The target is an aldehyde-activating protein from Pseudomonadota.

Target sequence: MRETYEGGCHCGALRYRVQGPLADVAHCHCSVCRRVSGGLLVTWATLPCTDFQWLSGTPQCYDSSPSCVRYFCSRCGAHLALSTDLSPETIDITVTSLDEPERVVPKKHIWTSNRLPWLHLDEHLPGEAEETL

Starting minibinder sequence: QTAEEKRARRIFKLVMAMLDKRIAEAERRRDAGEDPAEYEELIRLLREWRALHGEFAKTPIGEVYDMESPLMQKDKRVKNKAKPLLRKLEGIQ

The two are predicted to dock like this:
């Protein structure tokens, strides 16, 4: 029996469902993630596109680079998902947009070469200066 | 170069590496007789997509982020053909 997770934006206009487990989870420190979210980092769960479904609403798309499309709510600004050419068969969702983000366990930090120097990291997680396939 | 520029350059290399892996797999499946005409078309598109990323590596980063430029419009057209075919042949929807 596979676990089901739901999430969405703050205002309720966008809702999604994912099939778990959500095992591929990383904290991304890259400067683009910080600017588009307004946060210190973004925590992503990566999953097959076939395990992801928009339940209601249509997200706004933003081409943040030639290889990356980001999905957000045009009404409230919540950043919900990302598609990347690095992995065309997967989608990344923002863990903090899940209804129960505490059910997810991050495994690593990526792009630590971009992290804010005054941010102290969880020393128990491995860090990658960039990212790997 | 800024941290953002260094990240962008790294991502171009990673996309090219991904495409190299997918071209090799498509060649193996074509040679095994799996949908050879469709895999031949996929290989052609993936090679074109890869070549465009080689051009990005030689292009000033501000021009790469101009999504309306002829180079970026060509990239988008190639990707729009390649991704559906890749998903069809890989069984991903």
């Amino acid at each position: 029996m596979r676990e089901t997770y739901e999430g969405g934006c703050h205002c309720g206009a966008l809702r999604y469902r994912v099939q778990g487990p959500l095992a591929d989870v990383a904290h991304c420190h890259c400067s683009v993630c910080r600017r588009v979210s307004g946060g210190l980092l973004v925590t992503w769960a990566t999953l097959p596109c076939t395990d992801f479904q928009w339940l209601s609403g249509t997200p706004q798309c933003y081409d943040s680079s030639p290889s990356c499309v980001r999905y957000f709510c045009s009404r409230c600004g919540a950043h919900l998902a990302l598609s990347t050419d690095l992995s065309p068969e997967t989608i990344d969702i923002t863990v903090t947009s899940l209804d129960e983000p505490e059910r997810v366990v991050p495994k690593k930090h990526i792009w630590t070469s971009n992290r804010l120097p005054w941010l102290h990291l969880d020393e128990h997680l491995p860090g990658e200066a960039e990212e790997t396939l | 170069q800024t941290a953002e520029e260094k990240r962008a350059r790294r991502i171009f290399k990673l996309v090219m590496a991904m495409l190299d892996k997918r071209i090799a797999e498509a060649e193996r499946r074509r040679d095994a007789g799996e949908d050879p005409a469709e895999y031949e078309e996929l290989i052609r598109l993936l090679r074109e997509w890869r070549a465009l990323h080689g051009e990005f590596a030689k292009t000033p980063i501000g021009e790469v982020y101009d999504m309306e430029s002829p180079l970026m419009q060509k990239d988008k057209r190639v990707k729009n053909k390649a991704k559906p075919l890749l998903r069809k042949l890989e069984g991903i929807q």

All structures and outcomes here are computed predictions, and none has been tested by experiment.

The first variant carries R22Y, in helix 1 of the binder, and is disfavored by the calculation. R22 forms a salt bridge with target E89, which a neutral tyrosine cannot keep. That loss may matter, but the variant cannot be placed reliably on the target, so its contacts are unknown. The starting sequence remains the working design.

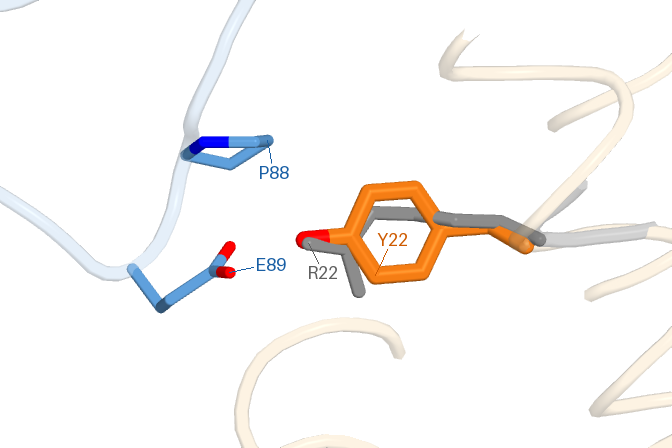
R22Y laid onto the earlier pose near target P88 and E89, with the old side chain gray, the new one orange and target residues blue. In every panel, a dashed line is a polar contact in that particular model; only those that persist from model to model count as bonds in the text.

L14Q, also in helix 1, makes little difference to the calculation. The leucine rests against target L133, while the more polar glutamine only grazes target L86 and E131. Elsewhere, binder R7 moves away from the like charge of target R70, and binder M67 loses target S65. Relief and loss may roughly cancel. The edit is not kept.

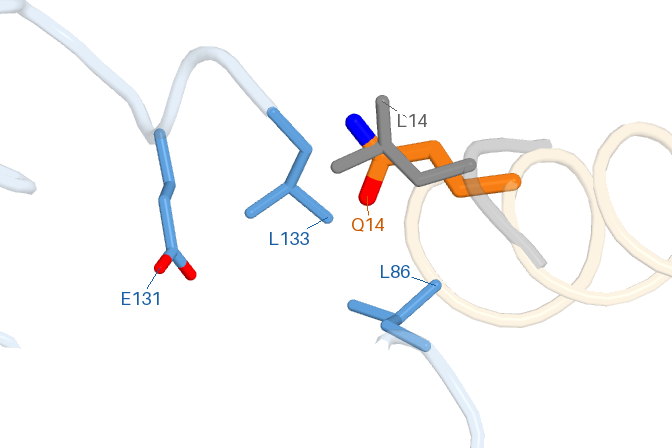
L14Q with target L86, E131 and L133.

With M18Y in helix 1, the result is again about level with the working design. Methionine lies against target P88, whereas tyrosine only brushes target D85 and P88. Binder I92 shifts from target E89 to P88, perhaps compensating, while binder R22 loses its salt bridge and binder Y65 leaves target P66. M18 stays.

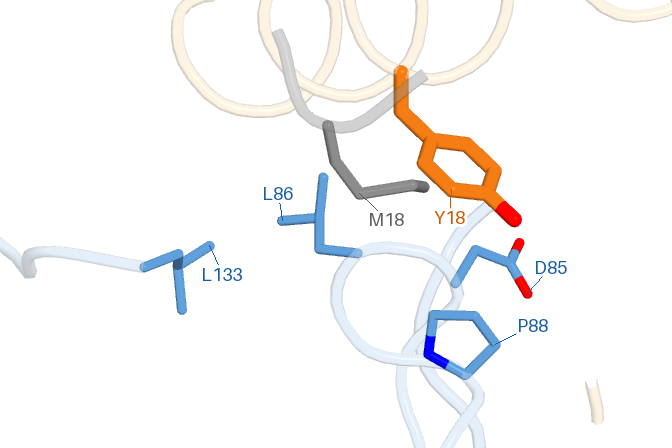
M18Y among target D85, L86, P88 and L133.

The next variant combines R7F and R10L in helix 1 with M67V in a loop, and the calculation favors it. R7 sits against target C30 and W111, close to the positive target R70; F7 meets target W111, E131 and L133. L10 gives up the arginine's salt bridge to target E130 and just reaches L133. V67 trades target S65 and P66 for faint contact with Y62 and D63. Binder E4 gains contact with target W111 and hydrogen bonds to N114 and the S31 backbone. Uncharged side chains plausibly suit the surface around the tryptophan, though no single edit can take the credit. All three enter the working design.

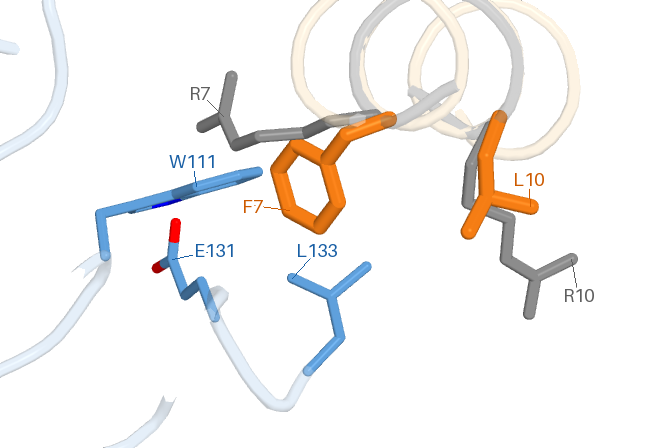
R7F and R10L near target W111, E131 and L133, with the old binder laid onto the new pose.

E4T and R22Y in helix 1, together with F56K in helix 2, are strongly disfavored. In the working design, E4 hydrogen-bonds to target S31 and N114, R22 skims target P88, and F56 covers target P66. The variant has no dependable placement. Threonine may be too short for those hydrogen bonds and lysine a poor partner for proline, but the effects cannot be separated. None is retained.

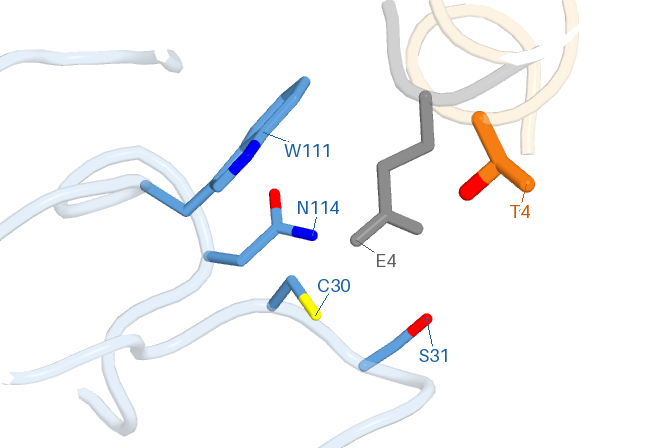
E4T laid onto the earlier pose beside target C30, S31, W111 and N114.

The calculation is largely indifferent to the combination of F7R in helix 1, Y65Q in helix 3 and M72Y in helix 4. R7 returns to target C30 and W111, again near R70, and Q65 loses the tyrosine's contact with target S65. Y72 keeps target D63 and P66, drops S65 and adds a hydrogen bond to D63. Binder L10 gains target W111 and E130, while binder E4 loses its recent gains. The changes may offset one another, and phenylalanine at 7 appears dispensable in this setting. The working design is unchanged.

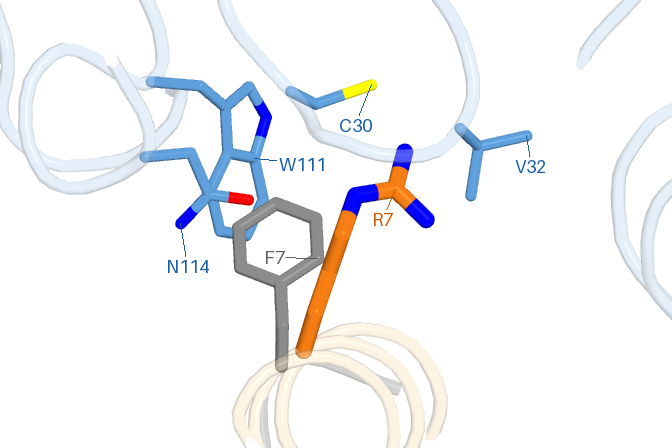
F7R with target C30, V32, W111 and N114, the old binder laid onto the new pose.

R22W, in helix 1, is favored by the calculation. The arginine only skims target P88, and the tryptophan scarcely reaches target D85, so local contacts do not explain the gain. Farther along the helix, binder F7 gains target C30 and binder L10 gains target W111 and E130, while binder E4 loses its hydrogen bonds to target S31. The helix may be seated differently. An aromatic ring alone seems insufficient, since tyrosine here is disfavored in the starting design. W22 is carried forward.

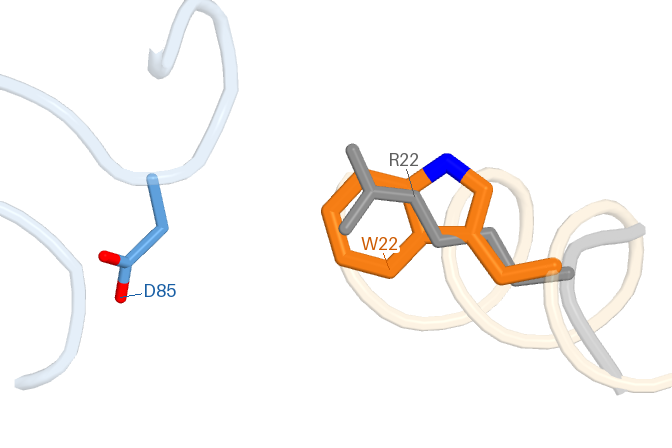
R22W beside target D85, with the old binder laid onto the new pose.

L14Q is tried again on this background, and the calculation now favors it strongly. Both leucine and glutamine lie against target L86, and the one new contact is between binder W22 and target P88. Glutamine may help the helix settle there, although that is a modest change for so large an effect. Its earlier neutral result suggests that its value depends on the surrounding sequence. Q14 joins the working design.

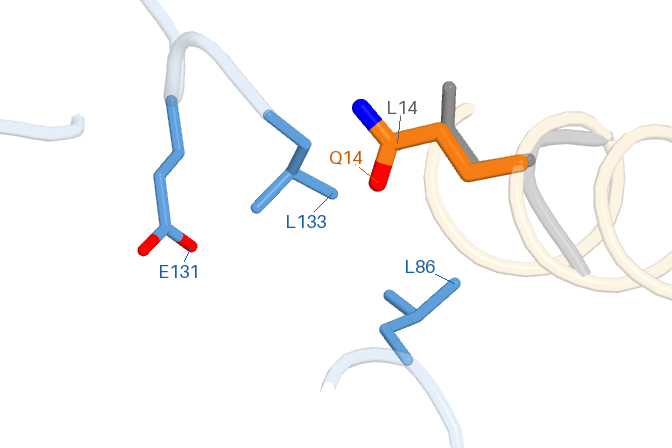
L14Q alongside target L86, E131 and L133.

On its own, M72Y in helix 4 is disfavored. Methionine rests on target S65 and P66. Tyrosine keeps both, reaches target D63 and hydrogen-bonds to the backbone of D63 and S65, but binder V64 loses target P66. The rigid ring may disturb the fit around that proline, and new hydrogen bonds need not repay the cost of stripping water from polar groups. M72 is retained.

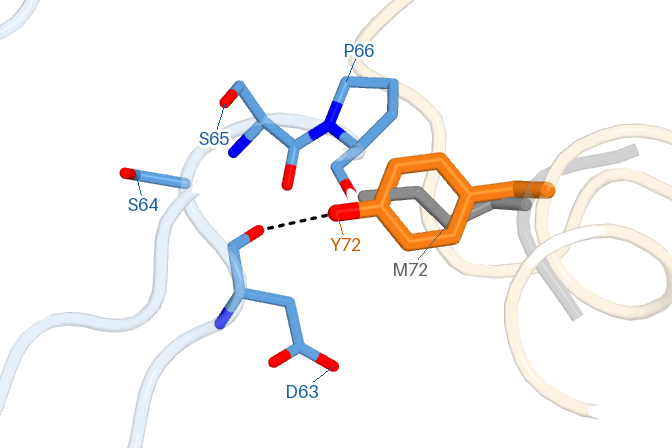
M72Y along target D63, S64, S65 and P66.

The calculation strongly disfavors M18S in helix 1. Methionine now spans target D85 and L86, while the short serine hardly reaches L86. Binder Q14 also loses target L86, and binder Q93 loses target P88. Since tyrosine is tolerated here in the starting design, the likely requirement is a side chain large enough to fill the space beside this target loop. The working design keeps M18.

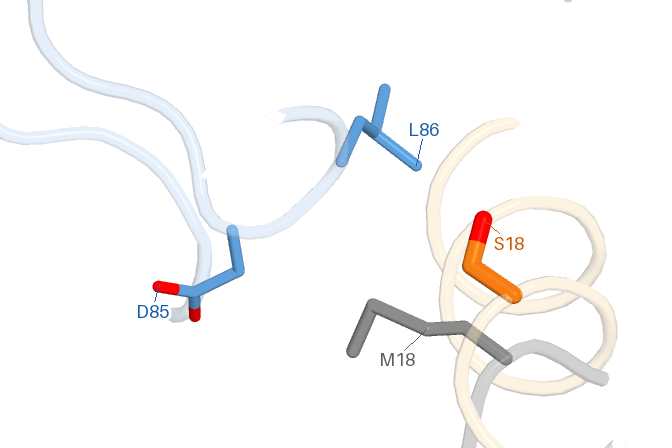
M18S next to target D85 and L86.

A variant with F7R and L10R in helix 1 and M72Y in helix 4 is heavily disfavored. In the working design, F7 contacts target C30, V32 and W111, L10 contacts target W111 and E130, and M72 contacts target S65 and P66. No trustworthy pose emerges for the variant. Two arginines may suit the largely nonpolar patch around target W111 poorly, but M72Y is already disfavored alone, so the cause is unresolved. All three edits are set aside.

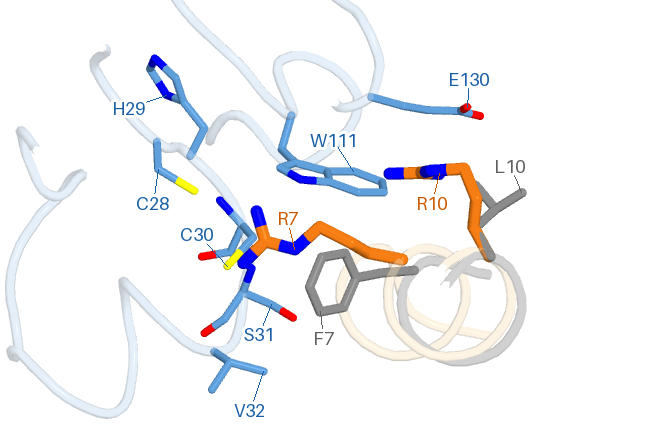
F7R and L10R laid onto the earlier pose near target C30, V32, W111 and E130.

I11R and F12L in helix 1, with D75N in helix 4, come out neither favored nor disfavored. R11 keeps the isoleucine's contacts with target L86 and W111 and adds a salt bridge to target E131. The smaller L12 retains only a trace of the phenylalanine's contact with target P66, while N75 turns a marginal contact into a hydrogen bond to that proline's backbone. Polar gains may balance the lost packing. The edits are not adopted.

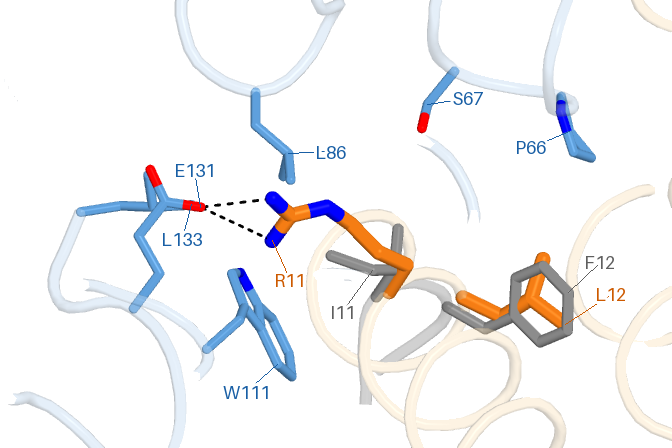
I11R and F12L with target P66, L86, W111 and E131.

K76R in helix 4 leaves the outcome essentially unchanged. Lysine and arginine each form a salt bridge with target D63, which suggests that either positive group serves here. K76 remains in the working design.

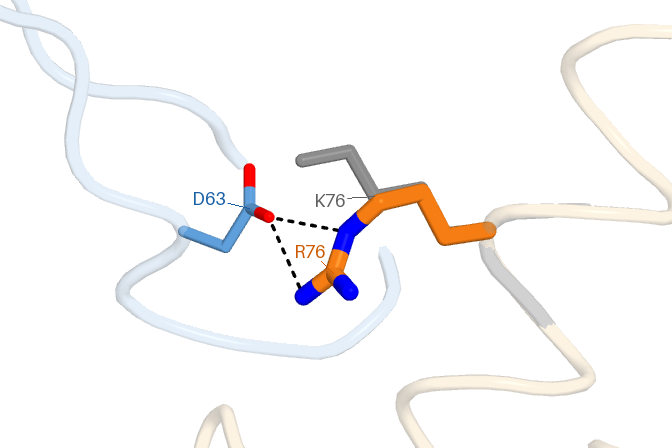
K76R beside target D63.

The loop edit V67F is disfavored by a wide margin. Valine sits against target D63, whereas phenylalanine lies on target Y62. Contacts also disappear elsewhere: binder E4, I11 and Y65 lose target S31, W111 and V32, respectively. The bulky, rigid ring may shift the binder enough to loosen helix 1. V67 stays.

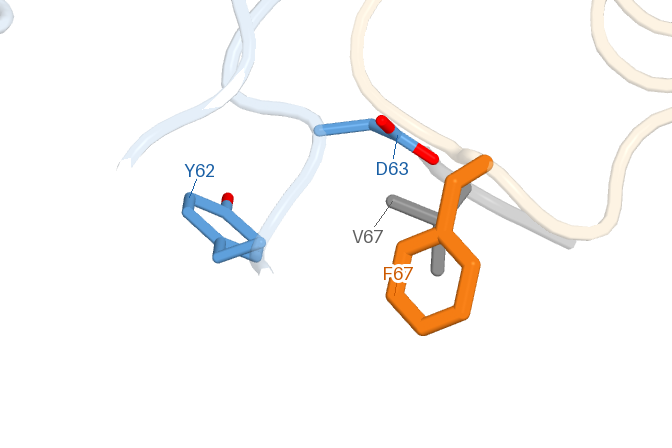
V67F with target Y62 and D63.

Combining E4Q and W22R in helix 1 with K76H in helix 4 gives a variant that the calculation strongly disfavors. In the working design, E4 touches target S31 and pairs with target R35, W22 rests on target P88, and K76 pairs with target D63. Glutamine and a mostly neutral histidine would be expected to forfeit those salt bridges, and arginine removes the ring beside the proline. The variant's placement is too uncertain to confirm any of this, and it is dropped.

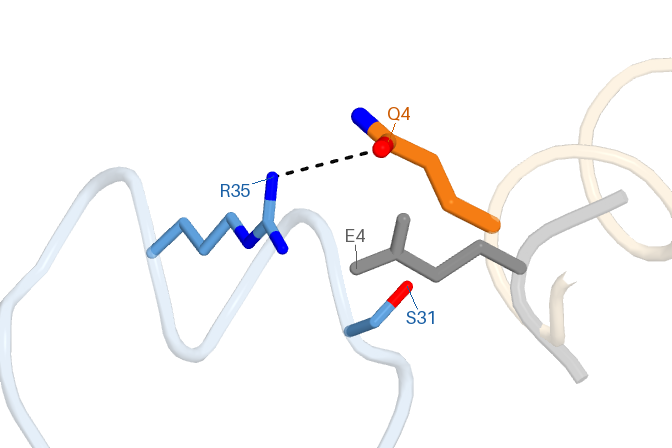
E4Q near target S31 and R35.

L10R alone, in helix 1, is disfavored by the calculation. Both side chains contact target W111 and E130, and arginine adds a salt bridge to E130, so the contacts alone do not account for the result. An exposed ion pair may be worth less than a compact hydrophobic group beside the tryptophan. L10 is kept.

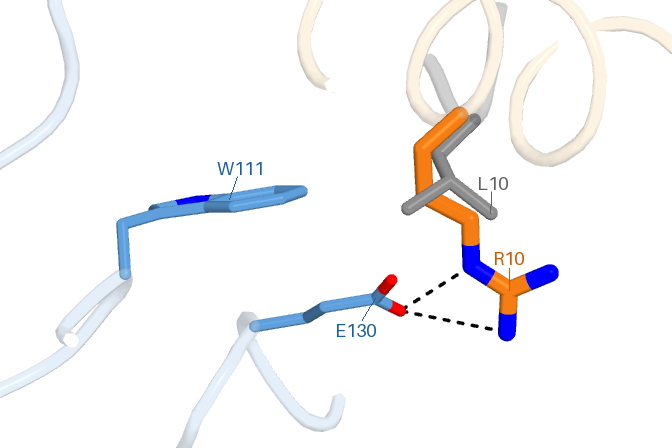
L10R with target W111 and E130.

The best design overall is the working design carrying R7F, R10L, L14Q, R22W and M67V. The calculation strongly favors it over the start, and its interface is predicted with confidence.

Final sequence: QTAEEKFARLIFKQVMAMLDKWIAEAERRRDAGEDPAEYEELIRLLREWRALHGEFAKTPIGEVYDVESPLMQKDKRVKNKAKPLLRKLEGIQ

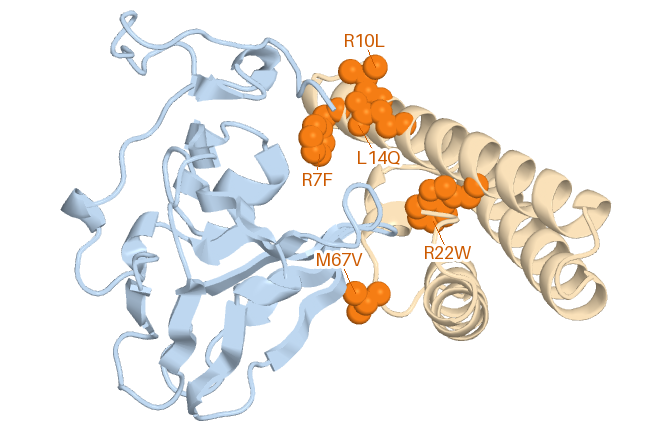
The whole final complex, with the target pale blue, the binder pale orange and side chains that differ from the start as orange spheres.

The predictions favor a binder whose helix 1 lays mostly uncharged side chains across target W111, L86 and P88. Binder F7, L10 and I11 cover the tryptophan, with leucine preferred to arginine at 10; the case for F7 is less certain, because it is never changed alone. Binder Q14, V15 and M18 meet target L86, and position 18 appears to need bulk. Tryptophan is favored at 22, and glutamine at 14 helps in the background that contains it.

Around target P66, the modelled interface uses hydrophobic binder residues F12, F56, V64 and M72, with a compact V67 against target D63. Salt bridges link binder E4 to target R35, binder K76 to target D63, and binder K79 and K83 to target D85. Arginine serves about as well at 76, while the need for each charge is not tested separately.

The predictions argue against serine at 18, phenylalanine at 67 and tyrosine at 22 or 72. They also caution against judging an edit by an added hydrogen bond or salt bridge, since either can accompany a disfavored design, and against dismissing a neutral edit once the surrounding sequence has changed.